A helical minibinder against a YceI-like protein

The target was a lipid/polyisoprenoid-binding YceI-like domain-containing protein from Bacteroidota, possibly one domain of it: MKKLLLTALLASSTIVSAQQYLTREARLSFDAGSPLEDIEAFTESGSAVFDASSGKIGVQVLMTSFQFKRALMQEHFNENYVESEKFPKASFKGTYSEGKVTGELSIHGVTKEISVPATLREDNENFVLTTAFDIILAEYNVEIPSAVTDKISKAASIQVQATLKSVGK

The starting design was a 79-residue minibinder: SYEAEMLYPQNVMTNIEFTQVAGKATDDQWKRYAALDKEFAEIFAKLEATDDPDLRAEYIAQNQELLRQMKAVIEEVRQ

Here is the predicted structure of the unmutated complex.
């Protein structure tokens, strides 16, 4: 009966083709500078994953991968501010929908919900993720010395730019 | 193969999940997770370095088991 052959074809075609996109070269930068210290750094070795079928996004970065202008500031950042030996990575896990990413941002062992504007667009078979937003460092238990006049916790400006390529193609 | 190509993104997502709970992890849990992730990276490098289909199948299976164990540590931390 010809329906059995059609059923077998449909059963074998139910193996879901993962619409996964990946980069190992996501660019992340931040600026948390103060009058006392120039705290500005970037990396081009972040990892990002996007599942086009669900809208799920994951981003992670090794804290020691951030490049600073001055090696002493890089050492202070990792040792004293983010404690990268104990908390080696920052990460985001969330969902892209309607011009925003919403999810959990983890820095310095502290996880908090965020919802921020983002662009995630298809470009020549890739997806390009861009976002820029601020965080309050004290909310992640990150304390950076400031001038005596500063009674408000320091903000850090964060930028992410990633071109994600299809997995398996 | 697709299974081999999905290992790295699965590792990334597993590491993201651990990072989300790492503030609650004991020193023992953290060290066990880090050792598993290090072993994953070593086996993954061996997988990328060989075209022998028998070795590739073995390395894929080892990495899949390491991901399972890493997820088990995550669930232990969540309890």
């Amino acid at each position: 009966m010809k329906k059995l052959l059609l059923t077998a074809l449909l059963a074998s075609s139910t193996i879901v083709s993962a619409q996964q996109y990946l980069t190992r070269e996501a660019r992340l930068s931040f600026d948390a500078g103060s009058p006392l210290e120039d705290i500005e750094a970037f990396t081009e070795s972040g990892s990002a994953v996007f599942d086009a079928s669900s809208g799920k996004i994951g981003v992670q970065v090794l804290m020691t991968s951030f490049q600073f202008k001055r090696a002493l500031m890089q050492e202070h950042f990792n040792e004293n501010y983010v404690e990268s030996e104990k908390f080696p990575k920052a990460s985001f896990k969330g969902t892209y929908s309607e011009g925003k990413v919403t999810g959990e941002l983890s820095i310095h062992g502290v996880t908090k919900e965020i919802s921020v504007p983002a662009t995630l667009r298809e470009d020549n078979e890739n997806f390009v993720l861009t976002t820029a937003f601020d965080i309050i460092l004290a909310e992640y238990n990150v304390e950076i010395p400031s001038a005596v006049t500063d009674k408000i916790s320091k903000a850090a400006s964060i930028q992410v730019q990633a071109t994600l390529k299809s997995v398996g193609k | 193969s697709y299974e081999a190509e999905m290992l790295y993104p699965q590792n990334v997502m597993t590491n993201i999940e651990f990072t989300q709970v790492a503030g609650k992890a004991t020193d023992d849990q953290w060290k066990r997770y880090a050792a598993l992730d290090k072993e994953f990276a070593e086996i993954f490098a061996k997988l990328e370095a060989t075209d022998d289909p028998d070795l590739r199948a073995e390395y894929i299976a080892q990495n899949q088991e390491l991901l399972r164990q890493m997820k088990a540590v995550i669930e232990e931390v969540r309890q």

The site was a surface of strands edged by loops, with the binder's first helix lying across it. In the middle, binder V12 and I16 rested on a patch that included target V49, G58 and V59. Toward one end lay target L22, R24 and V167, and toward the other, target K89, S91 and K93. Nothing was tested at the bench, so every structure and every effect on binding here is a model's prediction. Each variant was built on the best design so far, and substitutions always refer to the binder.

We begin with T19N. This threonine, in the first helix, had rested against target K89 and S91. The variant came out ahead in the prediction and was carried forward. The asparagine kept that packing and added hydrogen bonds to target S91 and the backbone of K89, so its amide probably suited these polar groups. Elsewhere, binder M13 settled against target K93, binder Q20 bonded to target E104, and binder R78 no longer sat near the like charge of K93.

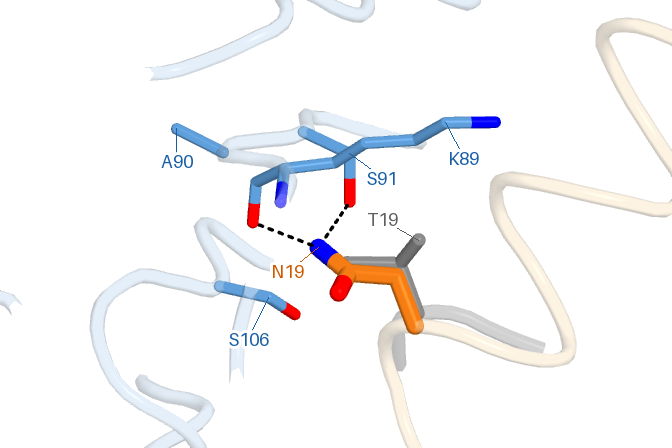
T19N beside target K89, A90, S91 and S106, with the old side chain in gray, the new one in orange and target residues in blue. Throughout, dashed lines are the polar contacts of just the one model drawn; some don't hold up in repeat predictions, and the text doesn't count them.

Next came E5D+N15R+Q20K, all in the first helix. E5 had lain against target G168, N15 had only grazed target Q60 and K89, and binder Q20 had hydrogen-bonded to target E104 and, through its backbone, T111. The calculation strongly disfavored the variant, and gave no reliable placement for it. Adding positive charge near the target's lysines may have hurt, though no single substitution could be blamed.

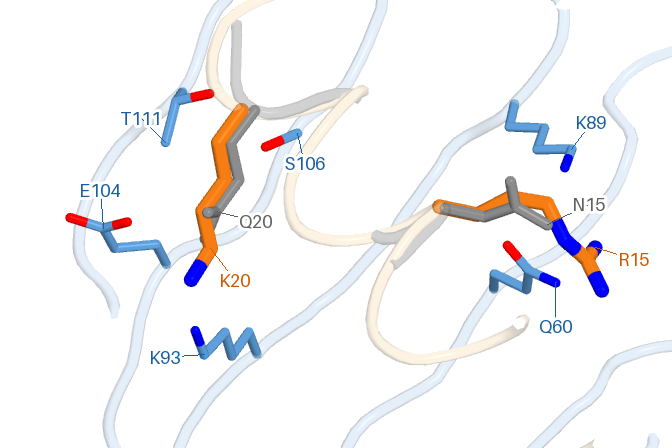
N15R and Q20K overlaid on the earlier design's pose, near target Q60, K89, K93, E104 and T111.

In E17D+N19T+L55K, the glutamate had formed a salt bridge with target K93, the asparagine had bonded to target K89 and S91, and the leucine, in the third helix, had no consistent contact. This variant was predicted to bind much worse. The binder sat differently, with D17 against target H76 and near the like charge of E75, while T19 and K55 made no lasting contact. Giving up the asparagine may have contributed, but the starting design had held the site with threonine, so that was unlikely to be the whole story.

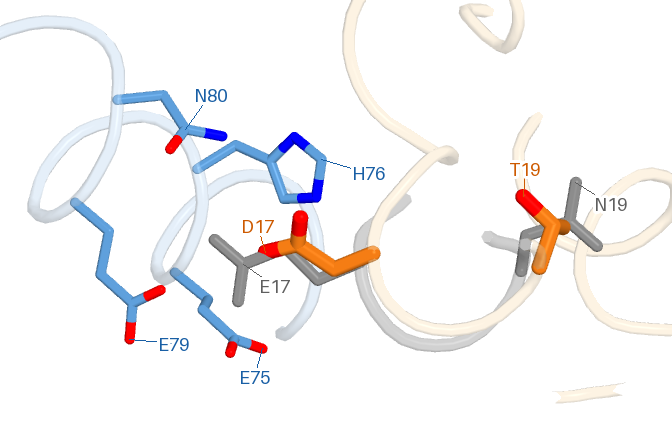
N19T and E17D near target E75, H76, E79 and N80, with the old binder overlaid on the variant's pose.

Y8F+N19R changed two hydrogen-bonding residues. Y8 had packed against target L22 and R24 and bonded to S47, while N19 had engaged target K89 and S91. The pair underperformed badly in silico, with no dependable binding arrangement. Phenylalanine lacks the hydroxyl that could reach S47, and arginine would bring a long, positive side chain up to K89. Either could have been responsible.

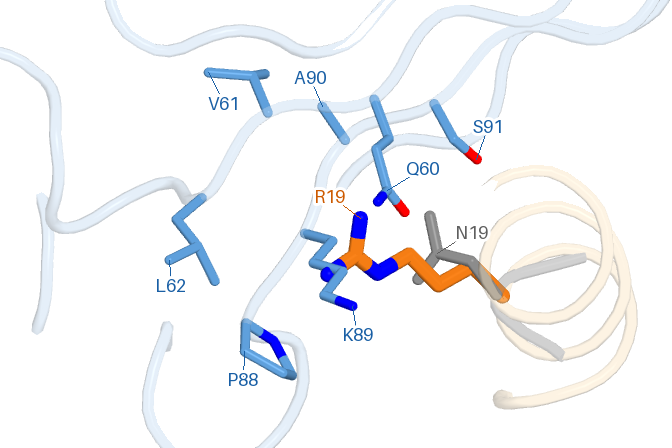
N19R overlaid on the earlier design's pose, near target Q60, P88, K89, A90 and S91.

The next variant was M13Q+E48I. M13 had leaned on target K93, and E48, in the second helix, had made a salt bridge with target R24. It fell far behind in the prediction, and the model could not place it with confidence. A greasy contact had turned polar and a charge pair had been removed, both plausible costs that this variant could not separate.

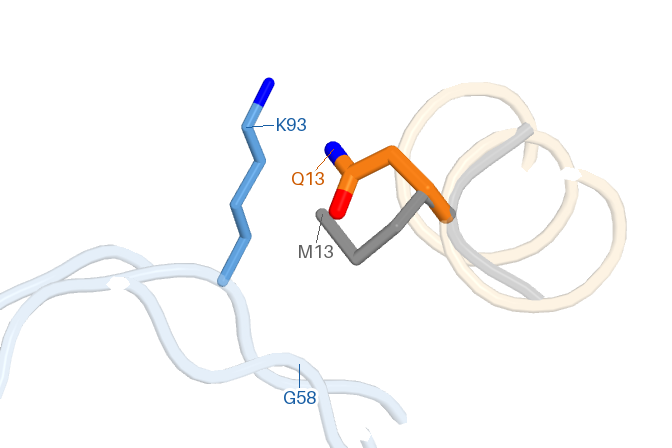
M13Q overlaid on the earlier design's pose, near target G58 and K93.

E5I+D37K replaced two acids, E5 beside target G168 and D37, which paired with target K89 from the second helix. The result was heavily disfavored by the calculation, again without a trustworthy pose. Lysine at 37 would turn an attraction to K89 into a repulsion, although the isoleucine may also have mattered.

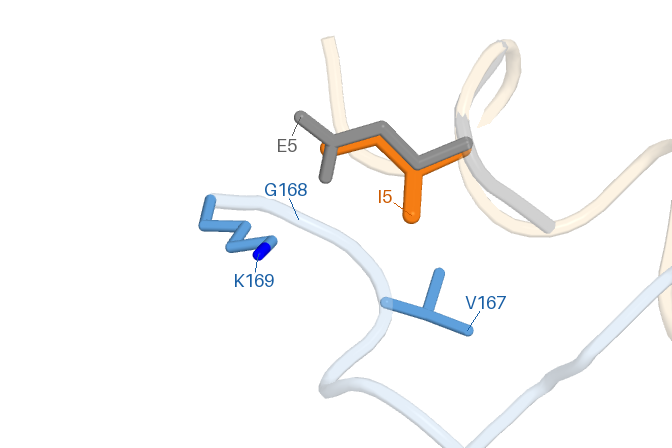
E5I overlaid on the earlier design's pose, near target V167, G168 and K169.

E5R changed only the glutamate that lay against target G168. Predicted binding was much worse. The binder took up another position, where the arginine had no stable partner. The original neighborhood included target R24 and K169, so a positive charge was probably unwelcome there.

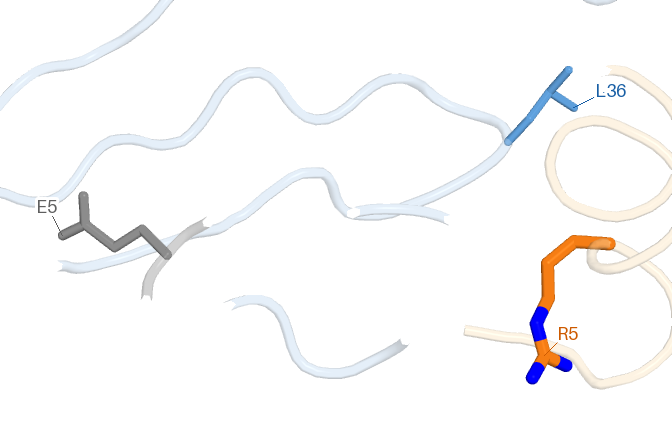
E5R near target L36, with the old binder overlaid on the variant's pose.

W30R+D37E lay in the second helix, where the tryptophan had rested on target P88 and the aspartate had paired with target K89. This variant outperformed the best design so far in silico, and both substitutions were kept. E37 preserved the salt bridge, R30 packed against target K86, and binder A22 gained contact with target F87. The longer acid may have reached its partner more comfortably, or removing the bulky ring may have let the binder settle against the loop. The contacts did not explain why arginine was accepted beside the like charge of K86.

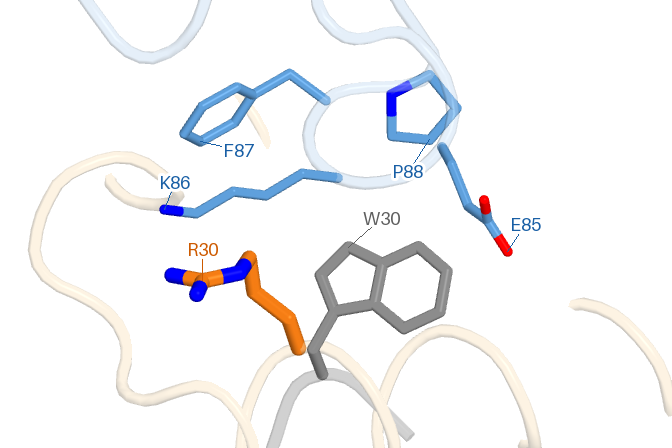
W30R beside target E85, K86, F87 and P88.

Then came E5I+A22M+R30K. By now E5 only brushed target V167 and G168, A22 touched target F87, and R30 lay along target K86. The variant came out far behind in the prediction, with no convincing placement. Methionine may have been too large for the space beside F87. Isoleucine at 5 was another suspect, having now appeared in two poorly ranked variants, though never alone.

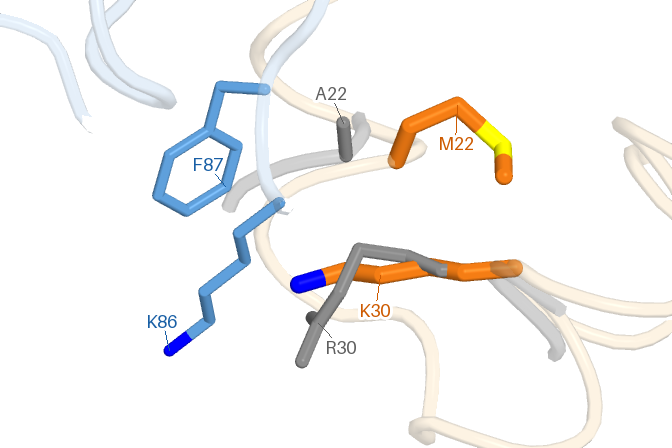
R30K and A22M overlaid on the earlier design's pose, near target K86 and F87.

I16R altered the middle of the interface, where the isoleucine had packed against target G58, V59, Q60, S91 and K93. It was predicted to bind far worse, and no reliable complex emerged. A glycine leaves room on a strand's surface for a partner's nonpolar side chain. Arginine would probably have buried a charge in that space, close to target K93.

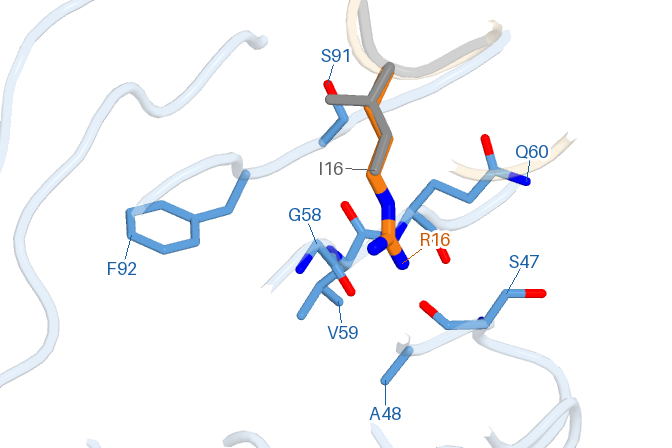
I16R overlaid on the earlier design's pose, near target G58, V59, Q60 and S91.

E5D, this time alone, shortened the acid that skimmed target V167 and G168. It came out about level in the prediction and was not adopted. The aspartate rested against G168 and kept the negative charge, which suggested that length mattered little here. It also made E5D an unlikely sole cause of the earlier result with N15R and Q20K.

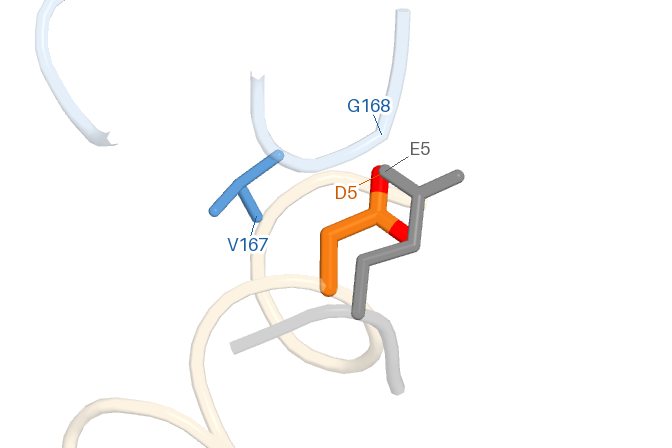
E5D beside target V167 and G168.

E5D+P9Y+E17D ran along the first helix. E5 had had that same light contact, P9 had rested on target V49, and E17 had paired with target K93. The calculation favored this variant, and it became the best design so far. Y9 spread over target Q20, V49 and F50. D5 packed against target L22 and V167, formed a salt bridge with R24 and bonded to the backbone of G168, while D17 kept the bridge to K93.

Binder Y2, M13 and F44 also gained contacts with target V167, V49 and R24, respectively, while binder I16 lost target Q60 and binder Q20 lost target K93. Since E5D alone had changed little, a reasonable guess was that the aromatic ring covered more surface than proline and helped reseat the helix. No variant isolated that effect.

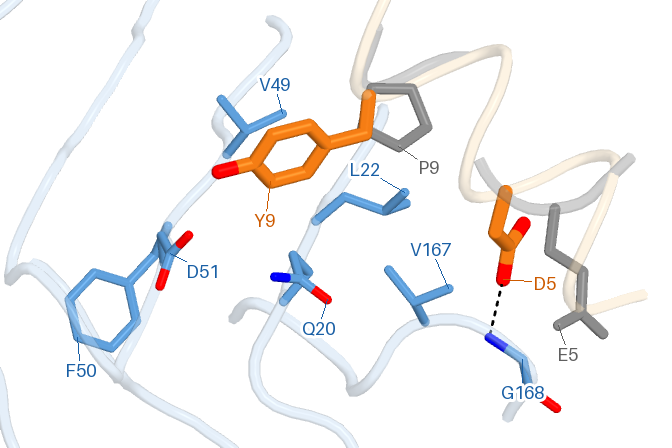
P9Y and E5D among target Q20, L22, V49, F50, V167 and G168.

Y9F+N19V removed polar groups from the tyrosine lying on target Q20, V49 and F50 and from the asparagine bonded to target K89 and S91. It performed about equally in silico, and the best design so far stayed in place. F9 covered the same residues, suggesting that the hydroxyl was dispensable. V19 packed against target K89, A90 and S91, so a snug nonpolar fit may have stood in for the hydrogen bonds.

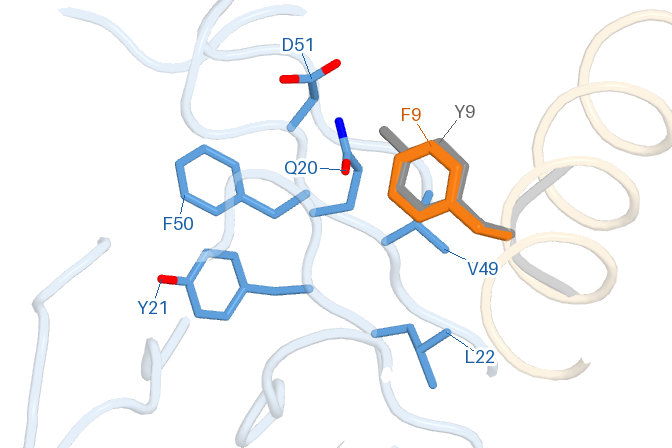
Y9F beside target Q20, L22, V49 and F50.

In M13Q+I16F+Q20M, the methionine had touched target V49, K56 and K93, the isoleucine had covered target G58, V59, S91 and K93, and binder Q20 had bonded through its backbone to target T111. The variant was strongly disfavored by the calculation. Q13 made no consistent contact, although F16 reached further, to target V49 and Q60, and M20 lay on target E104 and S106. Binder Y9 gained target L22, and binder N19 gained a backbone bond to target S106 but lost its packing on K89, while binder A22 left target F87. The larger ring may have shifted the helix, and losing the methionine at 13 may have added to the cost.

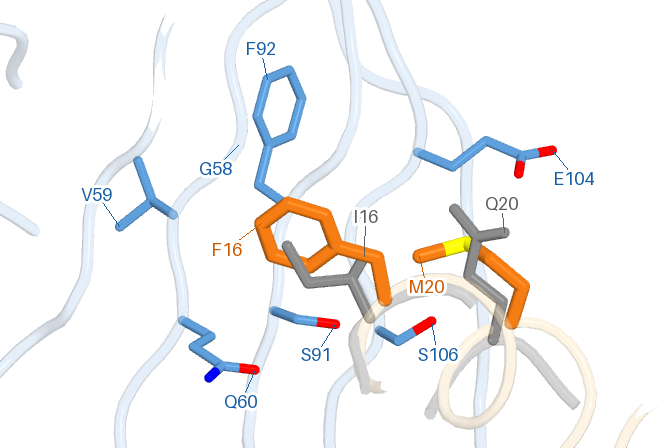
I16F and Q20M near target G58, V59, Q60, S91, E104 and S106.

Q20Y+E48R replaced the binder glutamine whose backbone bonded to target T111 and the glutamate paired with target R24. It was predicted to bind much worse. Y20 packed against target E104 and T111 without that bond, R48 faced the like charge of R24, and binder A22 lost target F87. The charge reversal was a likely cost, though the bulky tyrosine could have shared the blame.

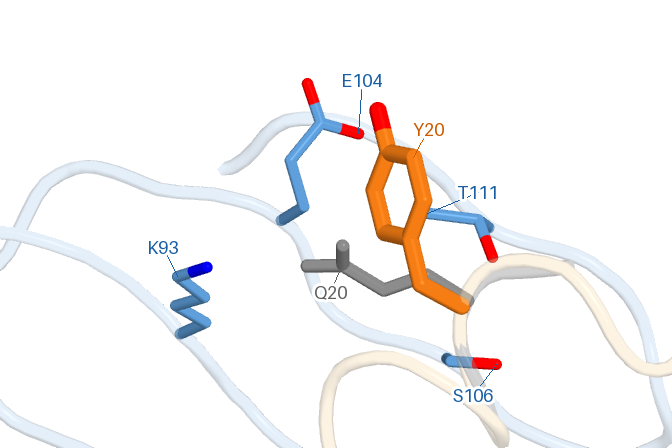
Q20Y beside target K93, E104, S106 and T111.

The best design overall carried E5D+P9Y+E17D+T19N+W30R+D37E. It came out far ahead of the starting design in the prediction, with a confidently modelled interface.

Its sequence was: SYEADMLYYQNVMTNIDFNQVAGKATDDQRKRYAALEKEFAEIFAKLEATDDPDLRAEYIAQNQELLRQMKAVIEEVRQ

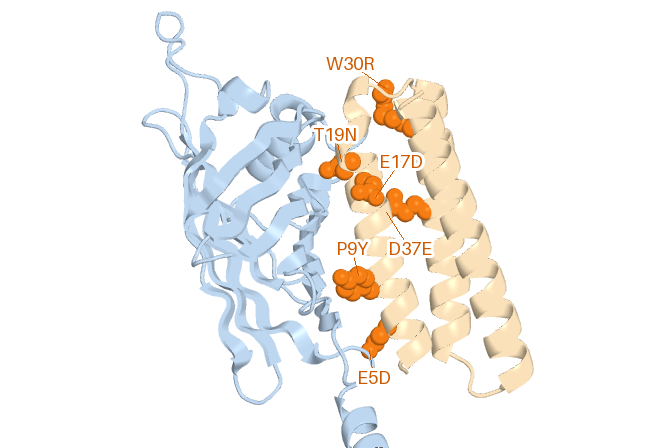
The whole final complex, with the target in pale blue, the binder in pale orange and side chains that differ from the start as orange spheres.

So what did this target want from a binder? The predictions favored a helix with a largely nonpolar face across the strands: isoleucine at binder position 16 over target G58 and V59, V12 and M13 beside it, and an aromatic ring, tyrosine or phenylalanine, at 9 over target V49 and F50. Binder Y8 added packing and a hydrogen bond to target S47. Position 19 took a compact side chain against target K89 and S91, with asparagine preferred to threonine and valine apparently acceptable.

Around that face, the favored designs answered the target's positive charges with acids, at binder positions 5 and 48 for target R24, 17 for K93 and 37 for K89. The clearest things to avoid, each tested alone, were arginine at 5 and at 16. On weaker evidence from combined substitutions, the predictions also argued against reversing the charge at 37 or 48, making 13 polar, and replacing binder Q20 or A22 with the longer or bulkier side chains tried here.